# A nanobody against a Streptomyces anti-sigma-factor antagonist

Our target is an anti-sigma-factor antagonist from Streptomyces, possibly just one domain of it, and our binder is a nanobody.

Here is the target: MDLHGDRAAIRLTGEVDLGTAPGLRRAICACLGQHRPCALDLHLAEVSFCDCTGLNTLLWARLEAADAGAALVVRGPLQSGVARLLSVTGTDTVLGPLAA

And here is the starting nanobody: QVQLVESGGGVVQTGDSLMLSCTVSGHISPDSDKGWFRQTPRKQREFVAAIVDGGGISIYGNSVKGRFTVSRDNAKNMVYLRMNSLKPEDTAVYFCAVGDEDSGGIFRAEYYQYWGQGTQVTVSS

Folding the sequences together gives this model.
């Protein structure tokens, strides 16, 4: 099987918040619908800021990927502010790539 | 009217880096999707990368992930594609494209309304 069903990737830069959430949702839906991957890699290393709206969008993305038959995998390394947000909200265990 | 002009193509060796530029002029929203596609001699048009929603989100095709970076400079109305670790299979004509805000298919060429003329990138083995 070729790469169409393997992995897809989205790289985020800058801020993940109210202003960027609609575009991220479009990108997620397009990626899942067009590529039909088994996994969606979400690269957050260049994200400098994330707020609760951004976090909710990431959580939504995990559910949307699961509905499409794909695993959402968050790739770091995370910048300290983003890592802190995920830790203090308890979402790092839900979103984390450390589901070892 | 919208005009896109690509530049920066050329002949390079395997492993080299190259940066393509695209100047976007005319009446276009800064939040329009801006993408890069490539076409090989066998007429395969392939999605390469895009900046969605004015530059907060970058998406990459599977064949180029980790090696290419798309970026923008809204003050200069420029979109860039930095290509690292080039391989012979990256040889293609590279096109810059801008989607209308009603465009829904980020990965599909038919949803992009405006296109540049293309710039040739040739990677020698």
């Amino acid at each position: 099987m070729d790469l169409h069903g393997d992995r897809a990737a989205i790289r985020l830069t800058g801020e993940v918040d109210l202003g960027t959430a609609p575009g991220l949702r479009r990108a997620i839906c397009a990626c899942l619908g067009q590529h039909r991957p088994c996994a969606l890699d979400l690269h957050l290393a260049e994200v400098s800021f994330c707020d609760c709206t951004g976090l909710n969008t990431l959580l939504w993305a995990r559910l949307e990927a699961a509905d499409a038959g794909a695993a959402l995998v968050v790739r770091g390394p995370l910048q300290s502010g983003v890592a802190r947000l995920l830790s203090v909200t308890g979402t790092d265990t839900v979103l984390g790539p450390l589901a070892a | 009217q919208v005009q896109l002009v690509e530049s920066g193509g050329g002949v390079v060796q395997t492993g080299d880096s190259l940066m393509l530029s695209c100047t976007v002029s005319g009446h276009i929203s800064p939040d329009s999707d801006k993408g890069w596609f490539r076409q090989t001699p066998r007429k395969q048009r392939e999605f390469v990368a895009a900046i969605v929603d004015g530059g907060g989100i970058s998406i990459y095709g599977n064949s180029v992930k980790g090696r290419f970076t798309v970026s923008r400079d809204n003050a200069k109305n420029m979109v860039y594609l930095r290509m690292n670790s080039l391989k012979p299979e990256d040889t293609a004509v590279y096109f810059c494209a801008v989607g209308d805000e009603d465009s829904g298919g980020i990965f599909r060429a038919e949803y992009y309304q405006y296109w540049g003329q293309g710039t040739q990138v040739t990677v020698s083995s």

The site combines a helical face, roughly T20 to H35 of the target, with the strand from R7 to L12 and the loop residue T13. Numbering runs straight along each chain, with no antibody scheme.

Every structure and binding change we discuss is a computational prediction, not an observation. Each mutant is built on the best design so far, the incumbent, and compared with it. Replacements are always in the nanobody.

## The strand edge and the helical face

We begin with I59V and I106V. In CDR2, I59 rests on the target's I10 and A27, and in CDR3, I106 lies against its R26, A27 and A30. Here is the predicted call: binding is sharply down. The model cannot place this mutant with confidence. Each valine is a carbon shorter, which may loosen the packing, but we can't separate the two. We keep the starting design.

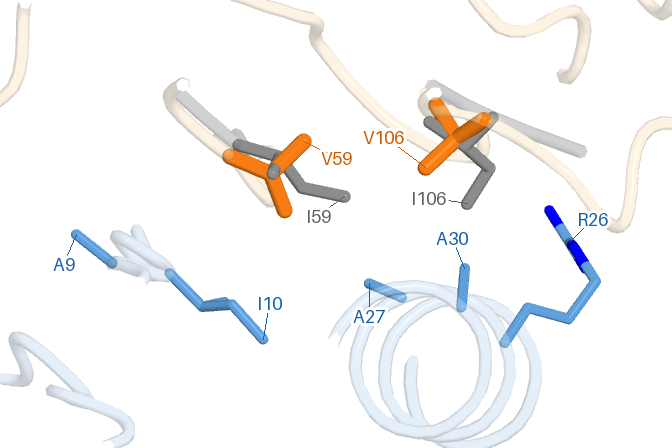
Replacements I59V and I106V, old side chains in gray and new in orange, with the target's I10, R26, A27 and A30 in blue. These views use one predicted model apiece and draw its polar contacts as dashes; the text goes by what most predictions agree on, which may be fewer bonds.

Now take S58L and R108Q. S58 makes a backbone hydrogen bond with the target's R11, and R108 leans on its Q34. The modeled interface is plausibly much more stable. L58 keeps the backbone bond, and Q108 hydrogen-bonds to Q34. Elsewhere, the nanobody's D53 gains a salt bridge with target R26, and its I59 reaches C31. Leucine may steady the strand pairing, and glutamine removes a positive charge facing an arginine-rich site. Either could be responsible, and both go into the new incumbent.

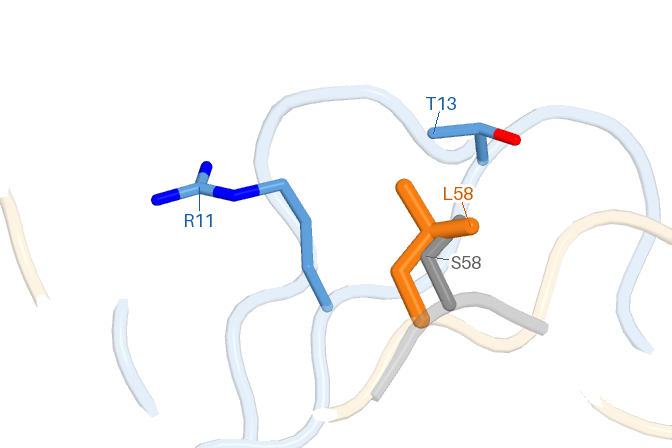
S58L beside the target's R11 and T13.

Next is L58Q, at the residue whose backbone pairs with target R11. In the model, it appears to impair binding. Q58 keeps the pairing and adds a hydrogen bond to target T13, while I59 loses touch with target C31. An extra hydrogen bond need not pay, since a polar group gives up water to make it. Leucine stays.

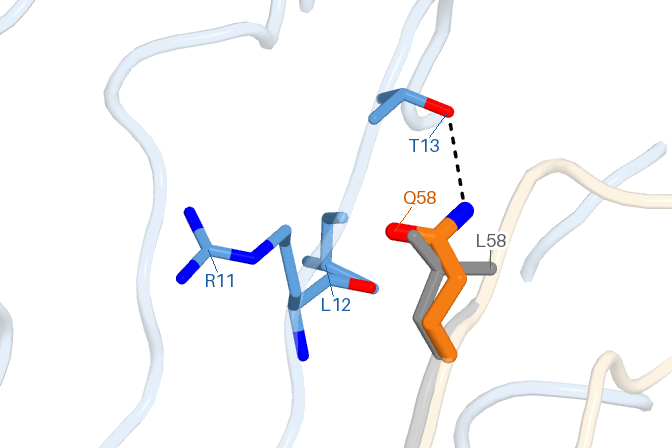
L58Q with the target's R11, L12 and T13.

## Around the target's G23 and R26

Consider V52G with D53E. Both original residues sit against the target's G23, and D53 also hydrogen-bonds to that glycine's backbone and forms a salt bridge with R26. The thing to know is that this pair is predicted to weaken the interaction greatly. No reliable complex emerges. Glycine removes the valine's packing, and glutamate moves the charge outward, so either could spoil a close fit. Neither is kept.

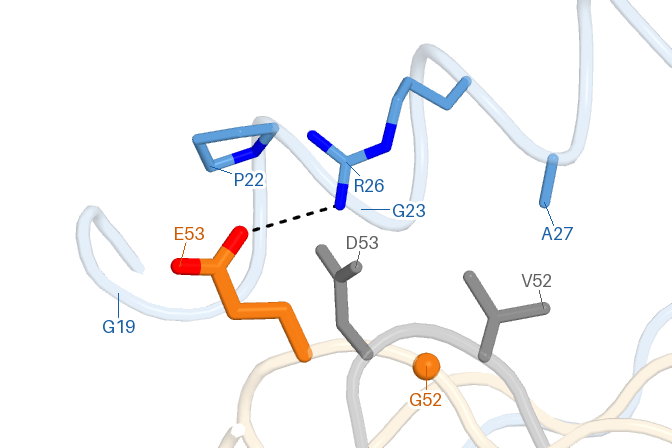
V52G and D53E near the target's G23, R26 and A27.

In CDR1, we have D33E, at another aspartate that forms a salt bridge with target R26. It is computed to be strongly unfavorable for binding, and the model finds no convincing placement. The charge is unchanged, so the likely trouble is the extra methylene, which alters reach and flexibility. We stay with aspartate.

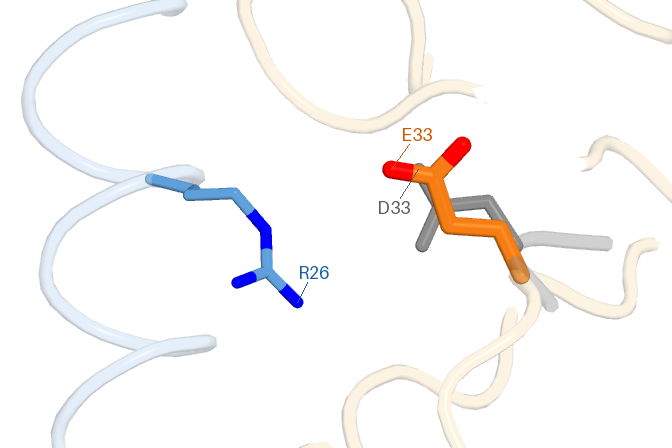
D33E beside the target's R26.

Then come D53L and L58A. D53 engages the target's G23 and R26, and L58 pairs with its R11. The model's call: binding is far down, with no dependable pose. Leucine can supply neither the aspartate's charge nor its side-chain hydrogen bond, a plausible cause, though trimming position 58 may contribute. The incumbent stands.

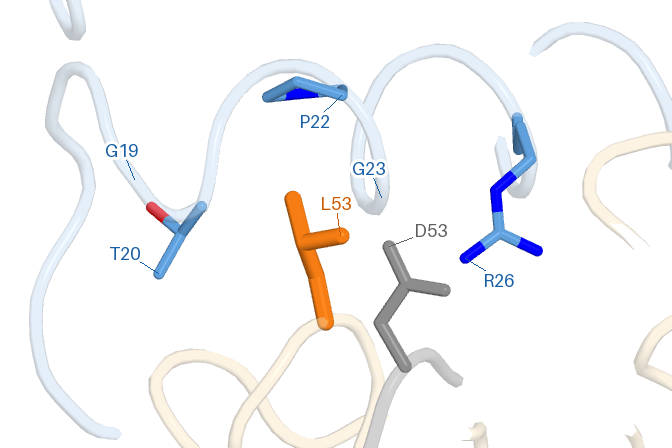
D53L near the target's P22, G23 and R26.

The next mutant combines D53K, at that same partner of G23 and R26, with G56T, where glycine makes a backbone hydrogen bond to target T13. The predicted interface is much less stable, and the placement becomes uncertain. Lysine would bring a positive charge toward R26, and threonine may resist a backbone shape that glycine allows. We keep neither.

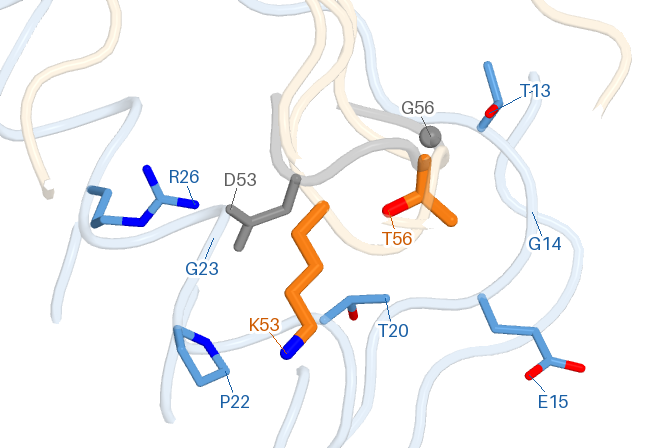
D53K and G56T with the target's T13, T20, G23 and R26.

## CDR3 on the helix, CDR2 on the strand

Let's turn to F107L and Y111L. F107 covers the target's A30, C31 and Q34, while Y111 has no lasting contact with the target. As modeled, the pair appears to impair binding severely. L107 touches C31 and H35, Q108 rests on Q34, I59 leaves C31, and L111 still makes no steady contact. The cause could be the altered packing, or a role for Y111 in supporting the loop. This mutant is set aside.

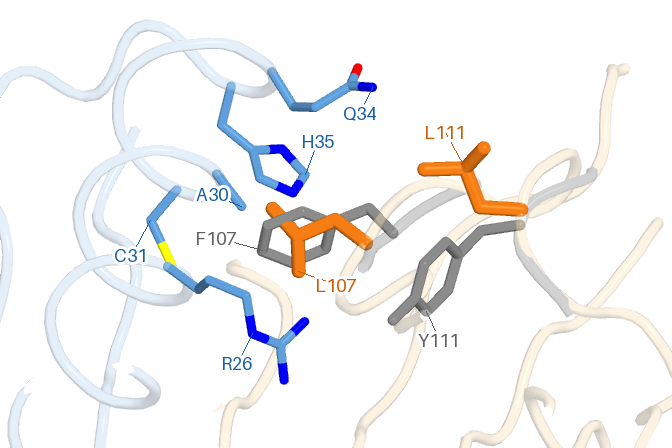
F107L and Y111L, with the target's A30, C31, Q34 and H35.

Now pair L58M with Y111F. L58 has its backbone bond to target R11, and Y111 has no regular target partner. The thing to know here is that the predicted interaction is much weaker. M58 keeps the bond and adds packing on target T13, and F111 stays uninvolved. These contacts don't explain the loss, although position 111 has now changed in two poor mutants, which hints at a structural role. The incumbent holds.

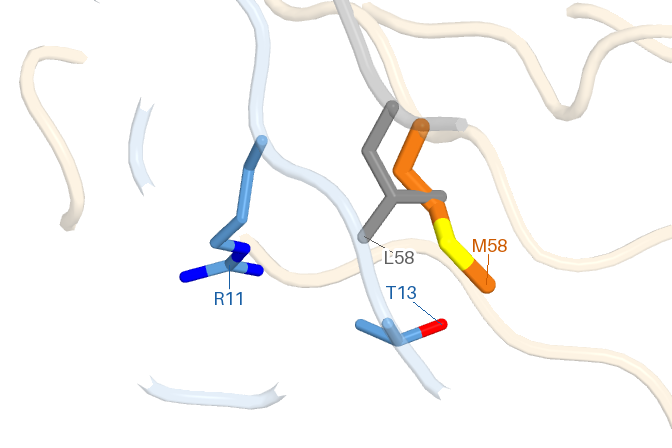
L58M beside the target's R11 and T13.

Next are I59V and F107Y. I59 currently touches the target's A27 and C31, and F107 its A30, C31 and Q34. The combination is predicted to be about neutral for binding. V59 rests on I10 instead, and Y107 keeps the ring's contacts and adds H35. So valine at 59 can be tolerated, at least in this company. With no clear gain, we carry neither forward.

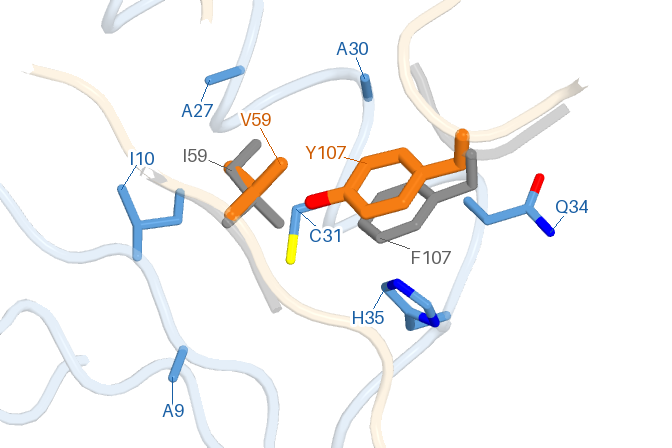
I59V and F107Y with the target's I10, A27, A30, C31, Q34 and H35.

Take G104Y and I106L. G104 has no steady target contact, and I106 lies on the target's A27 and A30. Here is the computed call: binding is up. Y104 settles against R26 and C29, and L106 covers R26, A27 and A30. The nanobody's S103 gains a backbone hydrogen bond to R26, although I59 loses A27 and C31. Fuller coverage of the helix probably helps, but we can't divide the credit. Both replacements join the incumbent.

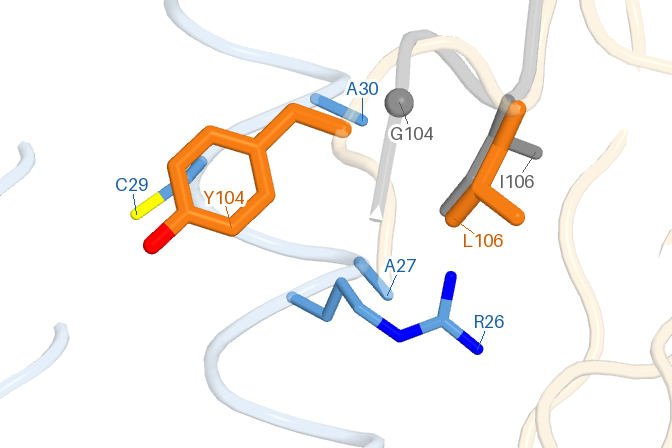
G104Y and I106L with the target's R26, A27, C29 and A30.

Now we try G56Q with Y104D. G56 bonds to the backbone of target T13, and Y104 lies against R26 and C29. The modeled interface is plausibly far less stable. Q56 keeps the bond and touches T20, while D104 only grazes R26, C29 and A30. Added contacts, D53 on G23 and I59 on A27, don't rescue it. Lost packing at 104 or strain at 56 could be the cause, and we drop both.

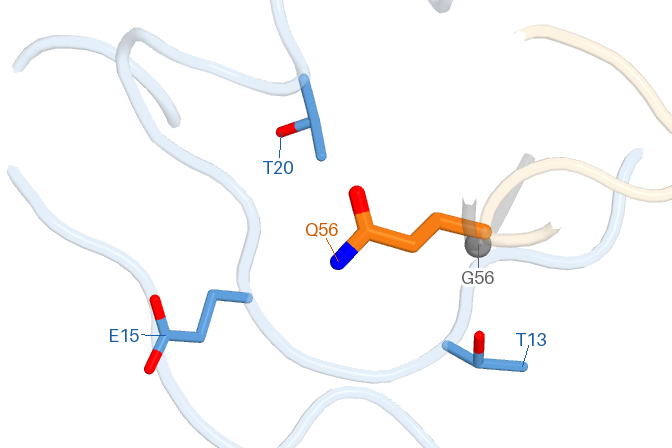
G56Q near the target's T13, E15 and T20.

## CDR2 at the helix, and its CDR3 neighbors

Here are D53W and Q108T. D53 bonds to the target's G23 backbone and R26, while Q108 now only brushes Q34. In the model, they appear to impair binding badly, leaving no trustworthy pose. Suspicion falls mainly on the bulky, uncharged tryptophan, since Q108 had little contact to lose, but that is an inference. The incumbent is unchanged.

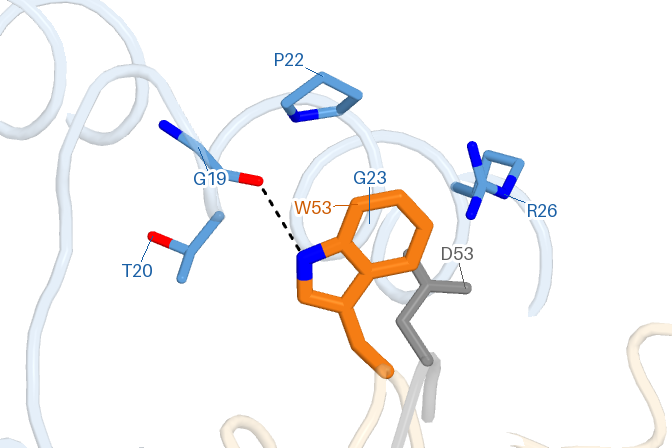
D53W near the target's T20, P22, G23 and R26.

Next, V52Q changes the valine lying against target G23. What to know about this one is that it greatly weakens the predicted interaction. The model cannot settle on a complex. Glycine lets a neighbor come very close to a helix, and a compact, nonpolar valine probably suits that space better than a longer, polar glutamine. Valine stays.

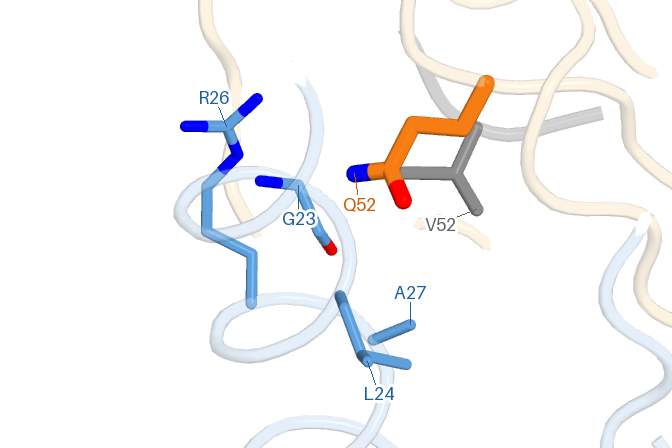
V52Q with the target's G23, L24, R26 and A27.

Consider D53H and L106Q. D53 holds the target's G23 backbone and R26, and L106 spans R26, A27 and A30. The pair is predicted to be highly unfavorable for binding, with no credible placement. Histidine gives up the negative charge, and glutamine puts a polar group over two alanines. Either could hurt, and neither is retained.

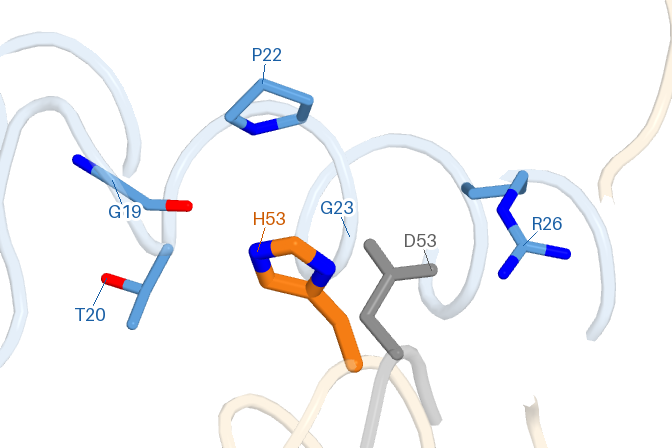
D53H, laid onto the incumbent's pose, near the target's P22, G23 and R26.

## The strand edge and the CDR3 patch

Now L58R. In this incumbent, L58 both pairs with the backbone of target R11 and packs against that residue. The predicted call: binding is steeply down. R58 keeps the backbone bond but loses the packing, and it sets one positive charge beside another. As with glutamine, a polar side chain seems to suit this spot less well than leucine, which we keep.

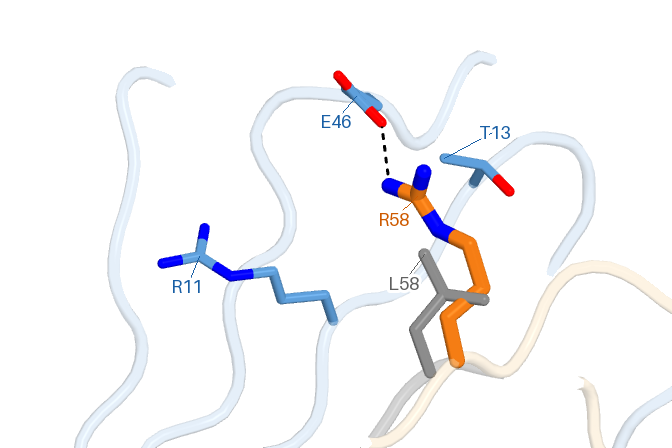
L58R with the target's R11, T13 and E46.

Then we have F107L alone, where the phenylalanine touches the target's A30, C31, Q34 and H35. The computed interface is plausibly more stable. L107 keeps all but C31. The nanobody's G56 adds a hydrogen bond to T13, I59 regains A27, and Y60 pairs with the backbone of A9, while D53 loses its bond to G23 and L106 leaves A27. The smaller side chain may let the nanobody settle along the strand. This also casts suspicion on Y111L in the earlier pairing, though the background differed. F107L enters the incumbent.

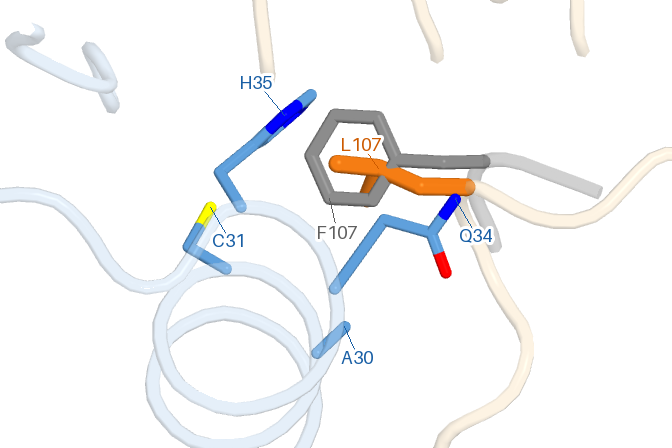
F107L with the target's A30, C31, Q34 and H35.

Next come Y104E and L106I. Y104 rests on the target's R26 and C29, and L106 on its R26 and A30. As modeled, they appear to leave binding essentially unaffected. E104 touches C29, I106 touches R26, and I59 picks up C31. Evidently an aromatic ring at 104 is not essential, and a negative charge there is not ruled out. We keep the incumbent.

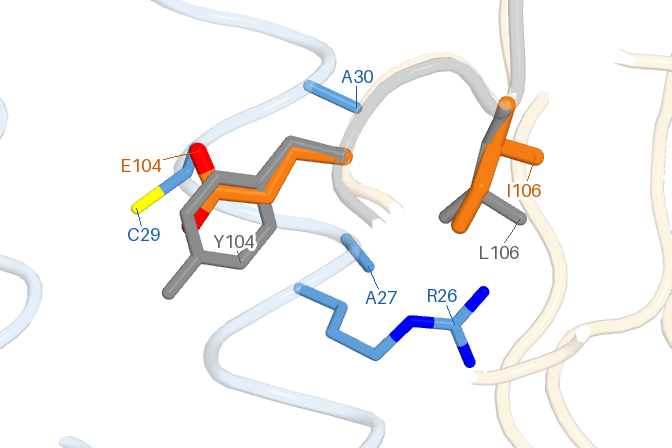
Y104E and L106I with the target's R26, A27, C29 and A30.

Take V52Q with G55D. V52 sits on target G23, and G55 has no persistent target contact. The thing to know is that the interaction is predicted to weaken drastically, with no well-defined pose. V52Q did the same alone, so it is probably explanation enough, and we learn little about G55D. Neither goes forward.

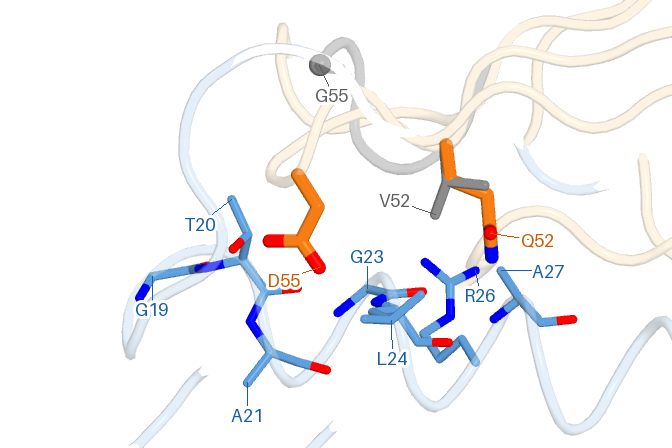
V52Q and G55D, laid onto the incumbent's pose, near the target's T20, G23, L24 and R26.

## What this target wants

The best design carries S58L, G104Y, I106L, F107L and R108Q. It is predicted to bind far better than the start, with a confidently modeled interface.

Here is its sequence: QVQLVESGGGVVQTGDSLMLSCTVSGHISPDSDKGWFRQTPRKQREFVAAIVDGGGILIYGNSVKGRFTVSRDNAKNMVYLRMNSLKPEDTAVYFCAVGDEDSYGLLQAEYYQYWGQGTQVTVSS

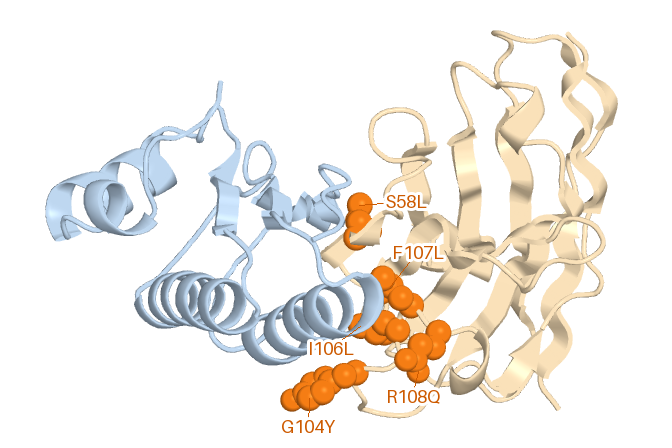
The final complex, with the target in pale blue, the nanobody in pale orange and the side chains that differ from the start as orange spheres.

The predictions favor short acidic side chains around the target's R26. The nanobody's D33, D53 and D102 all form salt bridges with it, and S103 adds a backbone hydrogen bond. Even glutamate is disfavored at 33, and every mutant that changes D53 fares badly, although always with a second replacement.

They favor close, nonpolar packing on the helix: V52 on target G23, I57 on L12, G23 and L24, and I59 on A27. In CDR3, Y104 and L106 cover R26, C29 and A30, with some room for alternatives. At 107, leucine is preferred to phenylalanine against A30, Q34 and H35.

Along the strand, they favor backbone pairing, from the nanobody's G56, L58 and Y60 to the target's T13, R11 and A9, with framework K65 forming a salt bridge to target D41. Leucine is the best-supported choice at 58.

What they warn against is glutamine at 52, glutamine or arginine at 58, and lengthening or removing the aspartates that face R26. Less certainly, they suggest leaving G56 and Y111 alone, even though Y111 makes no steady contact with the target.